# Nanobody replacements against an actinomycete isochorismatase-like protein

An arginine on a target loop is the most distinctive residue of this site, placing a positive charge beside a largely hydrophobic surface. The target is an isochorismatase-like domain-containing protein from Actinomycetes, and the binder is a nanobody (VHH). All structures and binding effects here are computed, and none has been measured.

Target sequence: MTKIDPATAALVLVDLQERIVTLPTTPHSGEAVLANSLRLRDAFRAAGAPVVVVKVSRPDNPPGSELSFDPQDDKVVTKYTIGGFAGTDLDEYLRGKGVRTVVFCGIATEFGVESTLRAAADHGYDTVAVSDAMTALSDISHENAITKIFPRLGTVVTTDEALAALT

Starting nanobody: QLQLVESGGGLVQAGGSMRLSCAASGTSEILIMGWHRQAPGKQRELVAKILSDRPSYDDSVKGRFTISRDNTKNTVYLQMNSLKVEDTAVYYCAAGTSFDFGLDYWGQGTQVTVSS

Structure prediction before any mutation:
Amino acid sequence: MTKIDPATAALVLVDLQERIVTLPTTPHSGEAVLANSLRLRDAFRAAGAPVVVVKVSRPDNPPGSELSFDPQDDKVVTKYTIGGFAGTDLDEYLRGKGVRTVVFCGIATEFGVESTLRAAADHGYDTVAVSDAMTALSDISHENAITKIFPRLGTVVTTDEALAALT
Amino acid sequence: QLQLVESGGGLVQAGGSMRLSCAASGTSEILIMGWHRQAPGKQRELVAKILSDRPSYDDSVKGRFTISRDNTKNTVYLQMNSLKVEDTAVYYCAAGTSFDFGLDYWGQGTQVTVSS
């Protein structure tokens, strides 16, 4: 049984922005991923574990670039590249909080999520991918990430398993 | 680099049908394609988008319009049925290749006019 220690774990939500959440993604709808991600956020907050909201920005931000939820007091990291670590303060923030395990949710599984998760592994973090709190542009891409890539870098759980593991 | 060319617009009576086409040419892999429209004096609004073969529609056209994509020709279509006068607009094809799913490429637009 996977254990997630709130004293050393953080949740990272990737690119849950209006134009991205409303994409016709698969295997899960963006709305379902958002709902599961917010269940995780609420649980991490209640356990005193850090929550980091990653958003992608660019100079000509198209309509729908706003987050699909209120981040409140959670740390917001703005990225201009595929992954959340390159050129941001994400690593500095996580290390300052004593984080050793990063739990991932968001959109898309094979882009911002995978890039950020792979970079976290390269930085020495343990990684946890929440398979029904992320979704992709194609079934094949999601399945490849969830069954072939992420299990070699860390653990893969569902939202319910992650919530049960947070102790 | 990607270029988008719309065709198929014109004049149609209310209740009629029309099919728009958009051909994409270039070397970039297209992640998402869609149609937007702009009526006189209004903001451009999303009509439909397609990711791979999965469509999404604005509520105002759901059940009346169908988006489809022919990947072998890199072409997207908009089949518009049960047309209403309020569907009158310039229709723009759009495509995105970026990891953030932004629609970076736009056609010049094609006029659709629905007469009563």

Numbering is sequential along each chain and follows no antibody scheme. The loop arginine is target R58, which initially forms salt bridges with D100 and D104 of the binder's CDR3. Binder F99 and F101 rest on hydrophobic patches nearby, while CDR2 lies along the target loop around P24. Each variant is compared with the baseline, meaning the best design so far.

## Variant 1: R54N/D100Y

The predicted effect of R54N/D100Y is strongly negative. In the baseline, binder R54 in CDR2 hydrogen-bonds to the backbone of target P24 and L137, and binder D100 forms salt bridges with target R19 and R58. Asparagine has less reach than arginine, and tyrosine lacks aspartate's charge. The variant has no reliably modelled complex, and either replacement could be responsible.

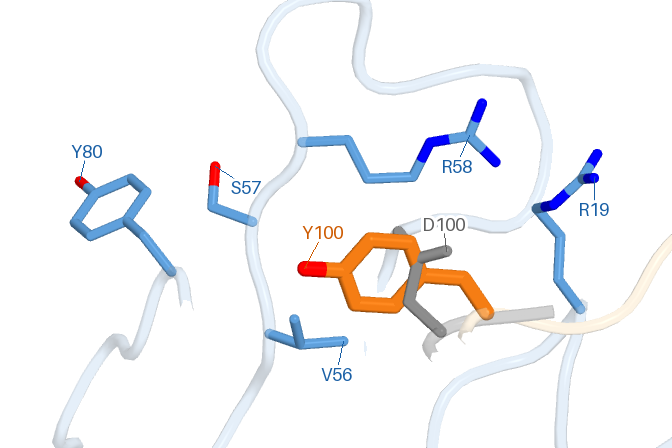
D100Y is shown with the old side chain in gray, the new one in orange, and target R19, V56, S57, R58 and Y80 in blue. In every panel, a dashed line is a polar contact in that particular model; a bond that most other predictions lack is treated as absent in the text.

## Variant 2: F99W

F99W is about level with the baseline and is not kept. Binder F99 sits against target V56, T81 and I82, and the larger tryptophan extends that coverage to Y80 and F111. Binder F101 also reaches target F111, but binder D100 loses its salt bridge to target R19 and its packing against V56. The gains and losses may cancel.

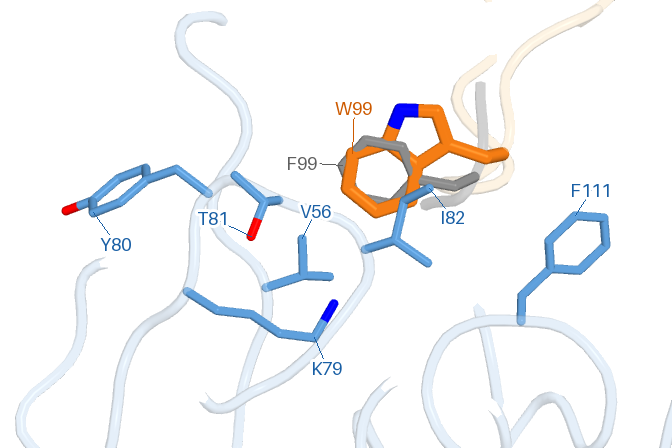
F99W beside target V56, Y80, T81, I82 and F111.

## Variant 3: R54E

By the score, R54E is far inferior. Binder R54 lies against target P24 and T26 while donating hydrogen bonds to the target backbone. A charged glutamate cannot donate these bonds and would be a poor partner for carbonyl oxygens. That is a likely explanation, though the prediction is too uncertain to show where the glutamate goes.

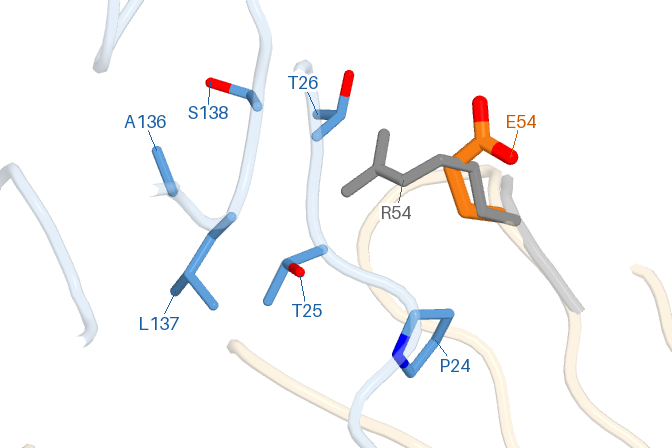
R54E near target P24, T25, T26, L137 and S138.

## Variant 4: R54A

Trimming the same residue with R54A has a negative predicted effect. Alanine only grazes target P24, giving up the backbone hydrogen bonds and the contact with T26. A new contact between binder F101 and target F111 does not make up for this. The penalty is smaller than with glutamate, suggesting that losing arginine has one cost and introducing an acid adds another.

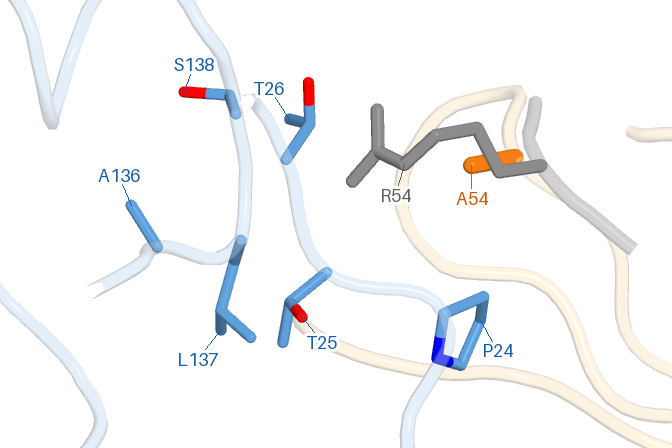
R54A with target P24, T26, A136 and L137.

## Variant 5: L31Q/D100I

L31Q/D100I is far inferior by the score. Binder L31, in CDR1, only brushes target F111 and L137, so glutamine has little packing to disrupt. Isoleucine at binder position 100 removes the charge that pairs with target R19 and R58. That seems the greater loss, but the replacements come together and yield no dependable structure.

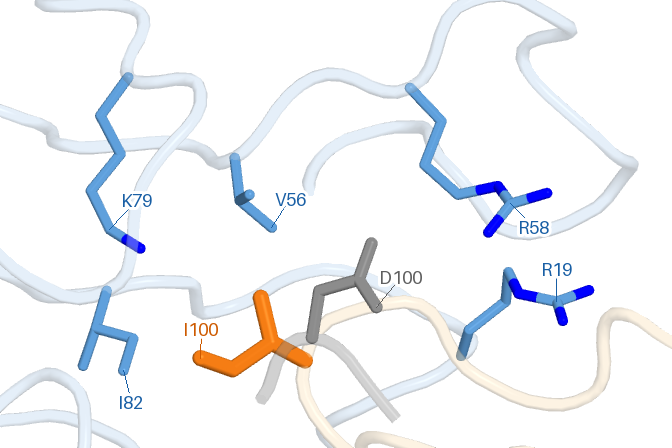
D100I among target R19, V56, R58, K79 and I82.

## Variant 6: L31F/D100N

For L31F/D100N, the predicted effect is strongly negative, and the nanobody cannot be placed with confidence. Asparagine is close to aspartate in size but cannot form salt bridges with the target arginines. This hints that shape alone is insufficient at binder position 100, although the added bulk at position 31 may share the blame.

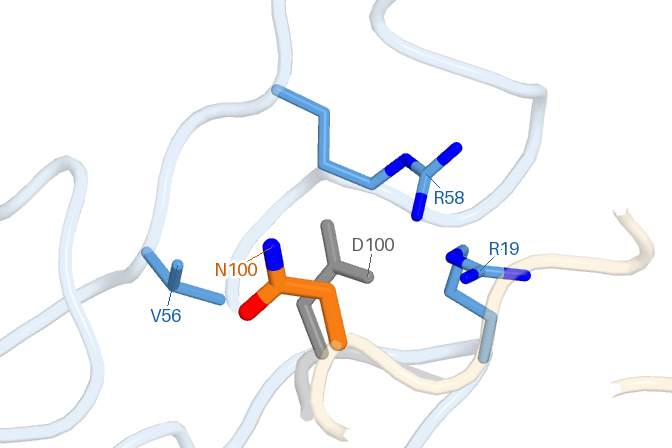
D100N next to target R19, V56 and R58.

## Variant 7: D100Y

On its own, D100Y is far inferior by the score, so it does not need R54N to cause a loss like that of variant 1. A compact acid that meets target R19, V56 and R58 becomes a large neutral ring. Lost charge pairing and crowding are both plausible causes, and there is no trustworthy model to distinguish them.

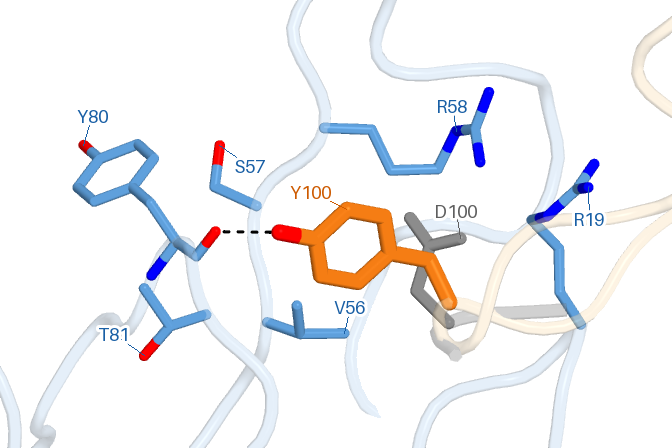
D100Y with target R19, V56, R58, Y80 and T81.

## Variant 8: F99S/F101Y

F99S/F101Y has a strongly negative predicted effect, even with binder D100 intact. Serine removes the ring that covers target V56, T81 and I82. Tyrosine adds a hydroxyl where binder F101 nestles among target I20, L23, A108 and L137, whose side chains offer no hydrogen-bond partner. Either could undermine hydrophobic packing, but the new contacts cannot be reliably predicted.

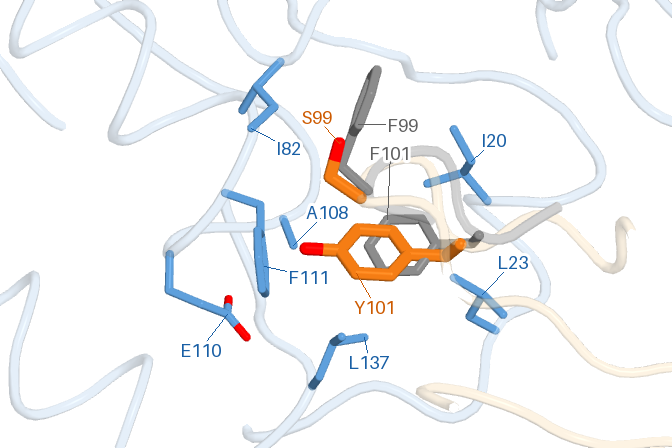
F99S/F101Y near target I20, L23, I82, A108, F111 and L137.

## Variant 9: D100L/F101D

The score puts D100L/F101D far below the baseline, and no credible binding arrangement emerges. The pair effectively moves the acid one step along CDR3. In the baseline geometry, leucine would face target R19 and R58, while aspartate would enter the nonpolar patch around target I20 and L23. Both look mismatched, though their effects are not separated.

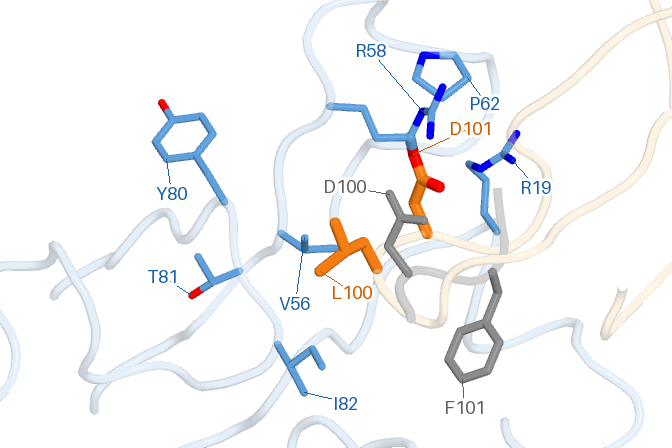
D100L/F101D with target R19, V56, R58, Y80 and I82.

## Variant 10: F99M

The predicted effect of F99M is roughly neutral, and the baseline stays. Methionine keeps the contact with target I82 and trades V56 and T81 for F111. Binder position 99 therefore seems able to use a flexible hydrophobic chain in place of an aromatic ring.

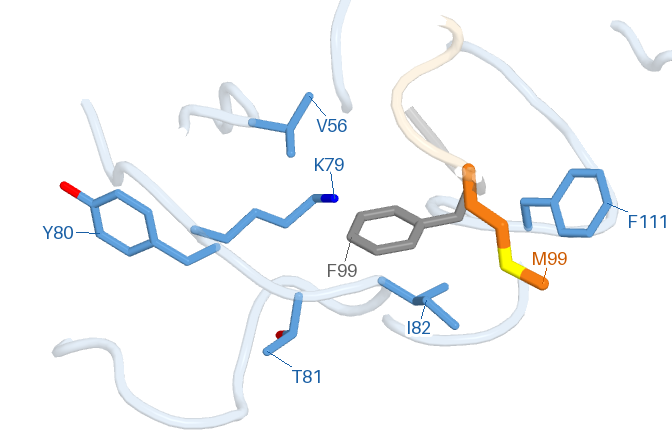
F99M beside target V56, T81, I82 and F111.

## Variant 11: L31W

L31W leaves the score essentially unchanged and is not carried forward. Tryptophan packs against target F111 and L137, which leucine only skims. Binder F101 also gains target F111, while binder K49 loses its contact with target L23. Filling more space here brings no clear net benefit.

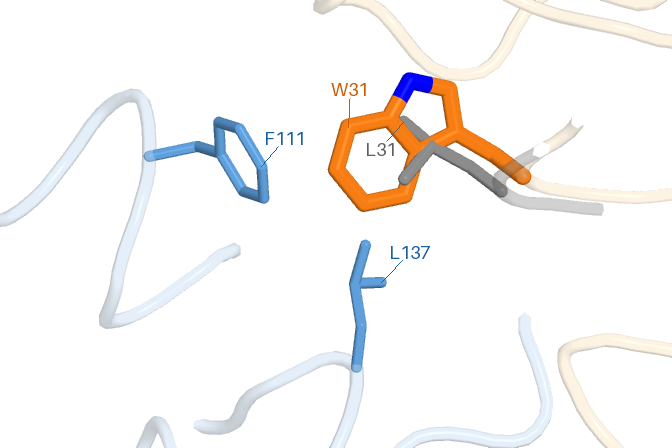
L31W against target F111 and L137.

## Variant 12: L51I

L51I is superior by the score and becomes the baseline. This CDR2 residue retains its contacts with target P24 and L137 and adds L23. Isoleucine branches closer to the backbone than leucine, which may fit this nonpolar surface better without adding volume.

Elsewhere, binder F101 gains target F111, and binder D100 loses its salt bridge to target R19 while keeping a backbone hydrogen bond to it. That particular salt bridge thus appears dispensable.

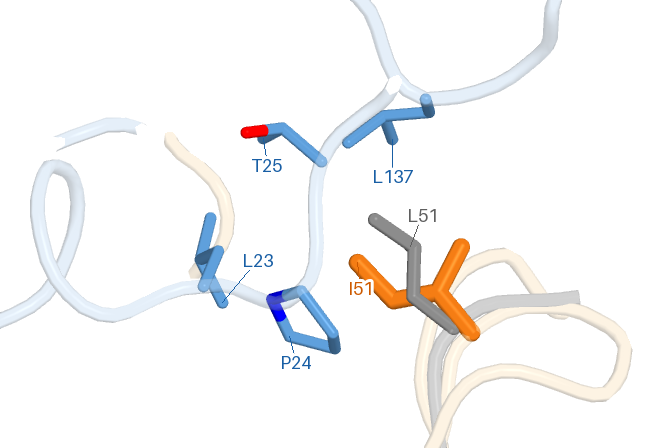
L51I alongside target L23, P24, T25 and L137.

## Variant 13: D100R

On the L51I baseline, D100R has a strongly negative predicted effect. Binder D100 still pairs with target R58 and touches V56. Arginine would bring a longer, positively charged side chain close to target R19 and R58, so repulsion is a reasonable inference, although the modelled complex is too uncertain to confirm it.

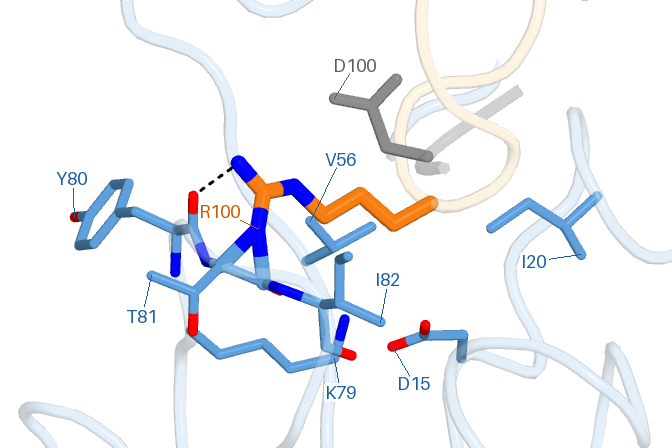
D100R with target D15, I20, V56, K79, Y80 and I82.

## Variant 14: F99I/D100A

F99I/D100A is far inferior by the score and gives no reliable placement. In this baseline, binder F99 rests on target Y80, T81 and I82. Isoleucine keeps that position hydrophobic, whereas alanine at position 100 removes a salt bridge to target R58. The other D100 variants make alanine the likelier cause, but F99I is not tested alone.

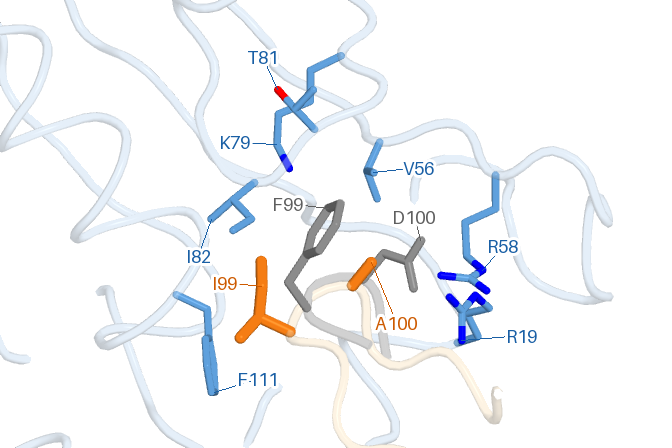
F99I/D100A among target R19, V56, R58, T81, I82 and F111.

## Variant 15: S56A/F99W

The predicted effect of S56A/F99W is positive, and both replacements join L51I in the baseline. In CDR2, alanine touches target P24 as serine does, but without a hydroxyl beside the proline ring. Tryptophan keeps target Y80, T81 and I82 and adds V56 and F111, while binder D100 loses its contact with V56.

F99W alone is neutral in variant 2, where it costs the salt bridge to target R19 that this baseline already lacks. The gain could come from that changed context, from S56A, or from the combination.

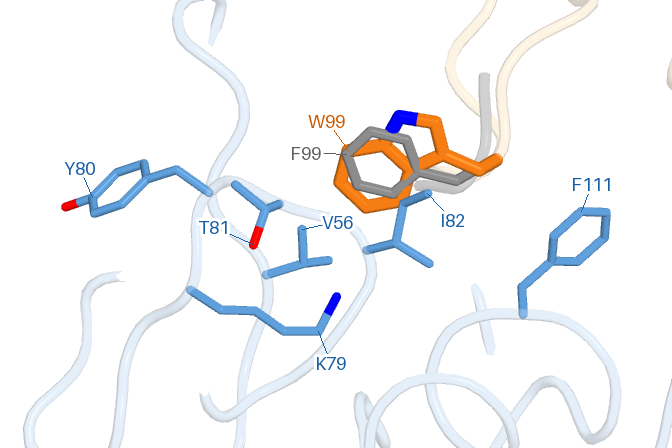
F99W with target V56, K79, Y80, T81, I82 and F111.

## Variant 16: L31F

L31F is inferior by the score and is dropped. Binder L31 now packs against target L137, and phenylalanine exchanges that contact for F111. Losing L137 may be the cost, which would fit the neutral result for tryptophan, a side chain that reaches both residues on the earlier baseline.

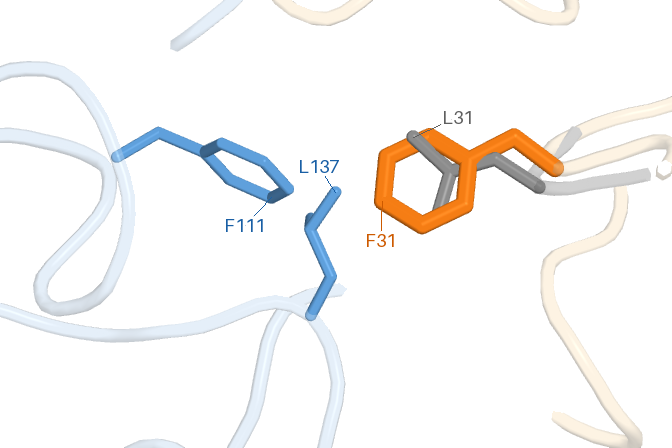
L31F near target F111 and L137.

## Variant 17: P55G

P55G makes no appreciable difference to the score and is not kept. Both proline and glycine at this CDR2 position make only glancing contact with target P24. Binder K49 recovers a hydrogen bond to target T22 seen in the starting design, but greater loop flexibility may offset any benefit.

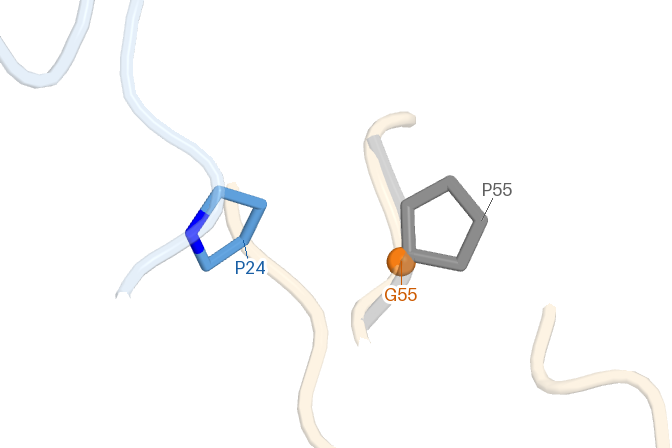
P55G beside target P24.

## The final design: L51I/S56A/F99W

The best design overall is variant 15, carrying L51I/S56A/F99W. It is far superior to the start by the score, and its interface is predicted with confidence.

Final nanobody: QLQLVESGGGLVQAGGSMRLSCAASGTSEILIMGWHRQAPGKQRELVAKIISDRPAYDDSVKGRFTISRDNTKNTVYLQMNSLKVEDTAVYYCAAGTSWDFGLDYWGQGTQVTVSS

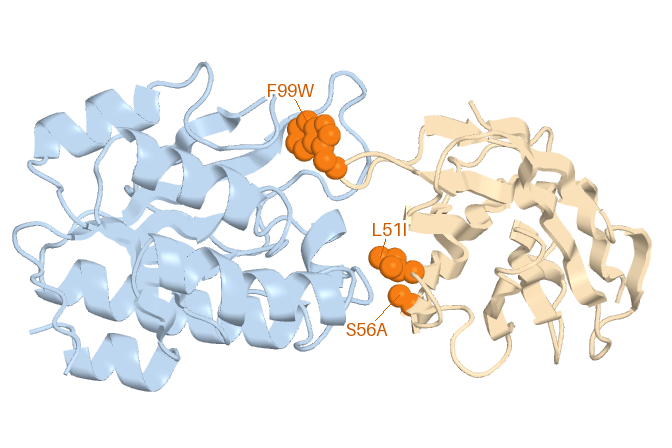
The whole final complex, with the target in pale blue, the binder in pale orange and the L51I/S56A/F99W side chains as orange spheres.

## What this target wants from a binder

The predictions favor a CDR3 with an aspartate flanked by hydrophobic side chains. Binder D100 pairs with target R58, as does the untested D104, and every variant that replaces D100 fares far worse. Position 99 accepts phenylalanine, methionine or tryptophan, with tryptophan covering the most of the patch around target I82. Binder F101 occupies the nonpolar surface of target I20, L23, A108, F111 and L137, though it is only ever replaced alongside a neighbour.

In CDR2, the predictions favor arginine at 54 for hydrogen bonds to the target backbone and isoleucine at 51 against target L23, P24 and L137. Alanine suits binder position 56, at least together with W99, and leucine is sufficient at position 31 in CDR1.

They argue against removing or reversing the charge at binder positions 54 and 100, making both 99 and 101 more polar, or putting phenylalanine at 31. Extra bulk can add contacts without improving predicted binding.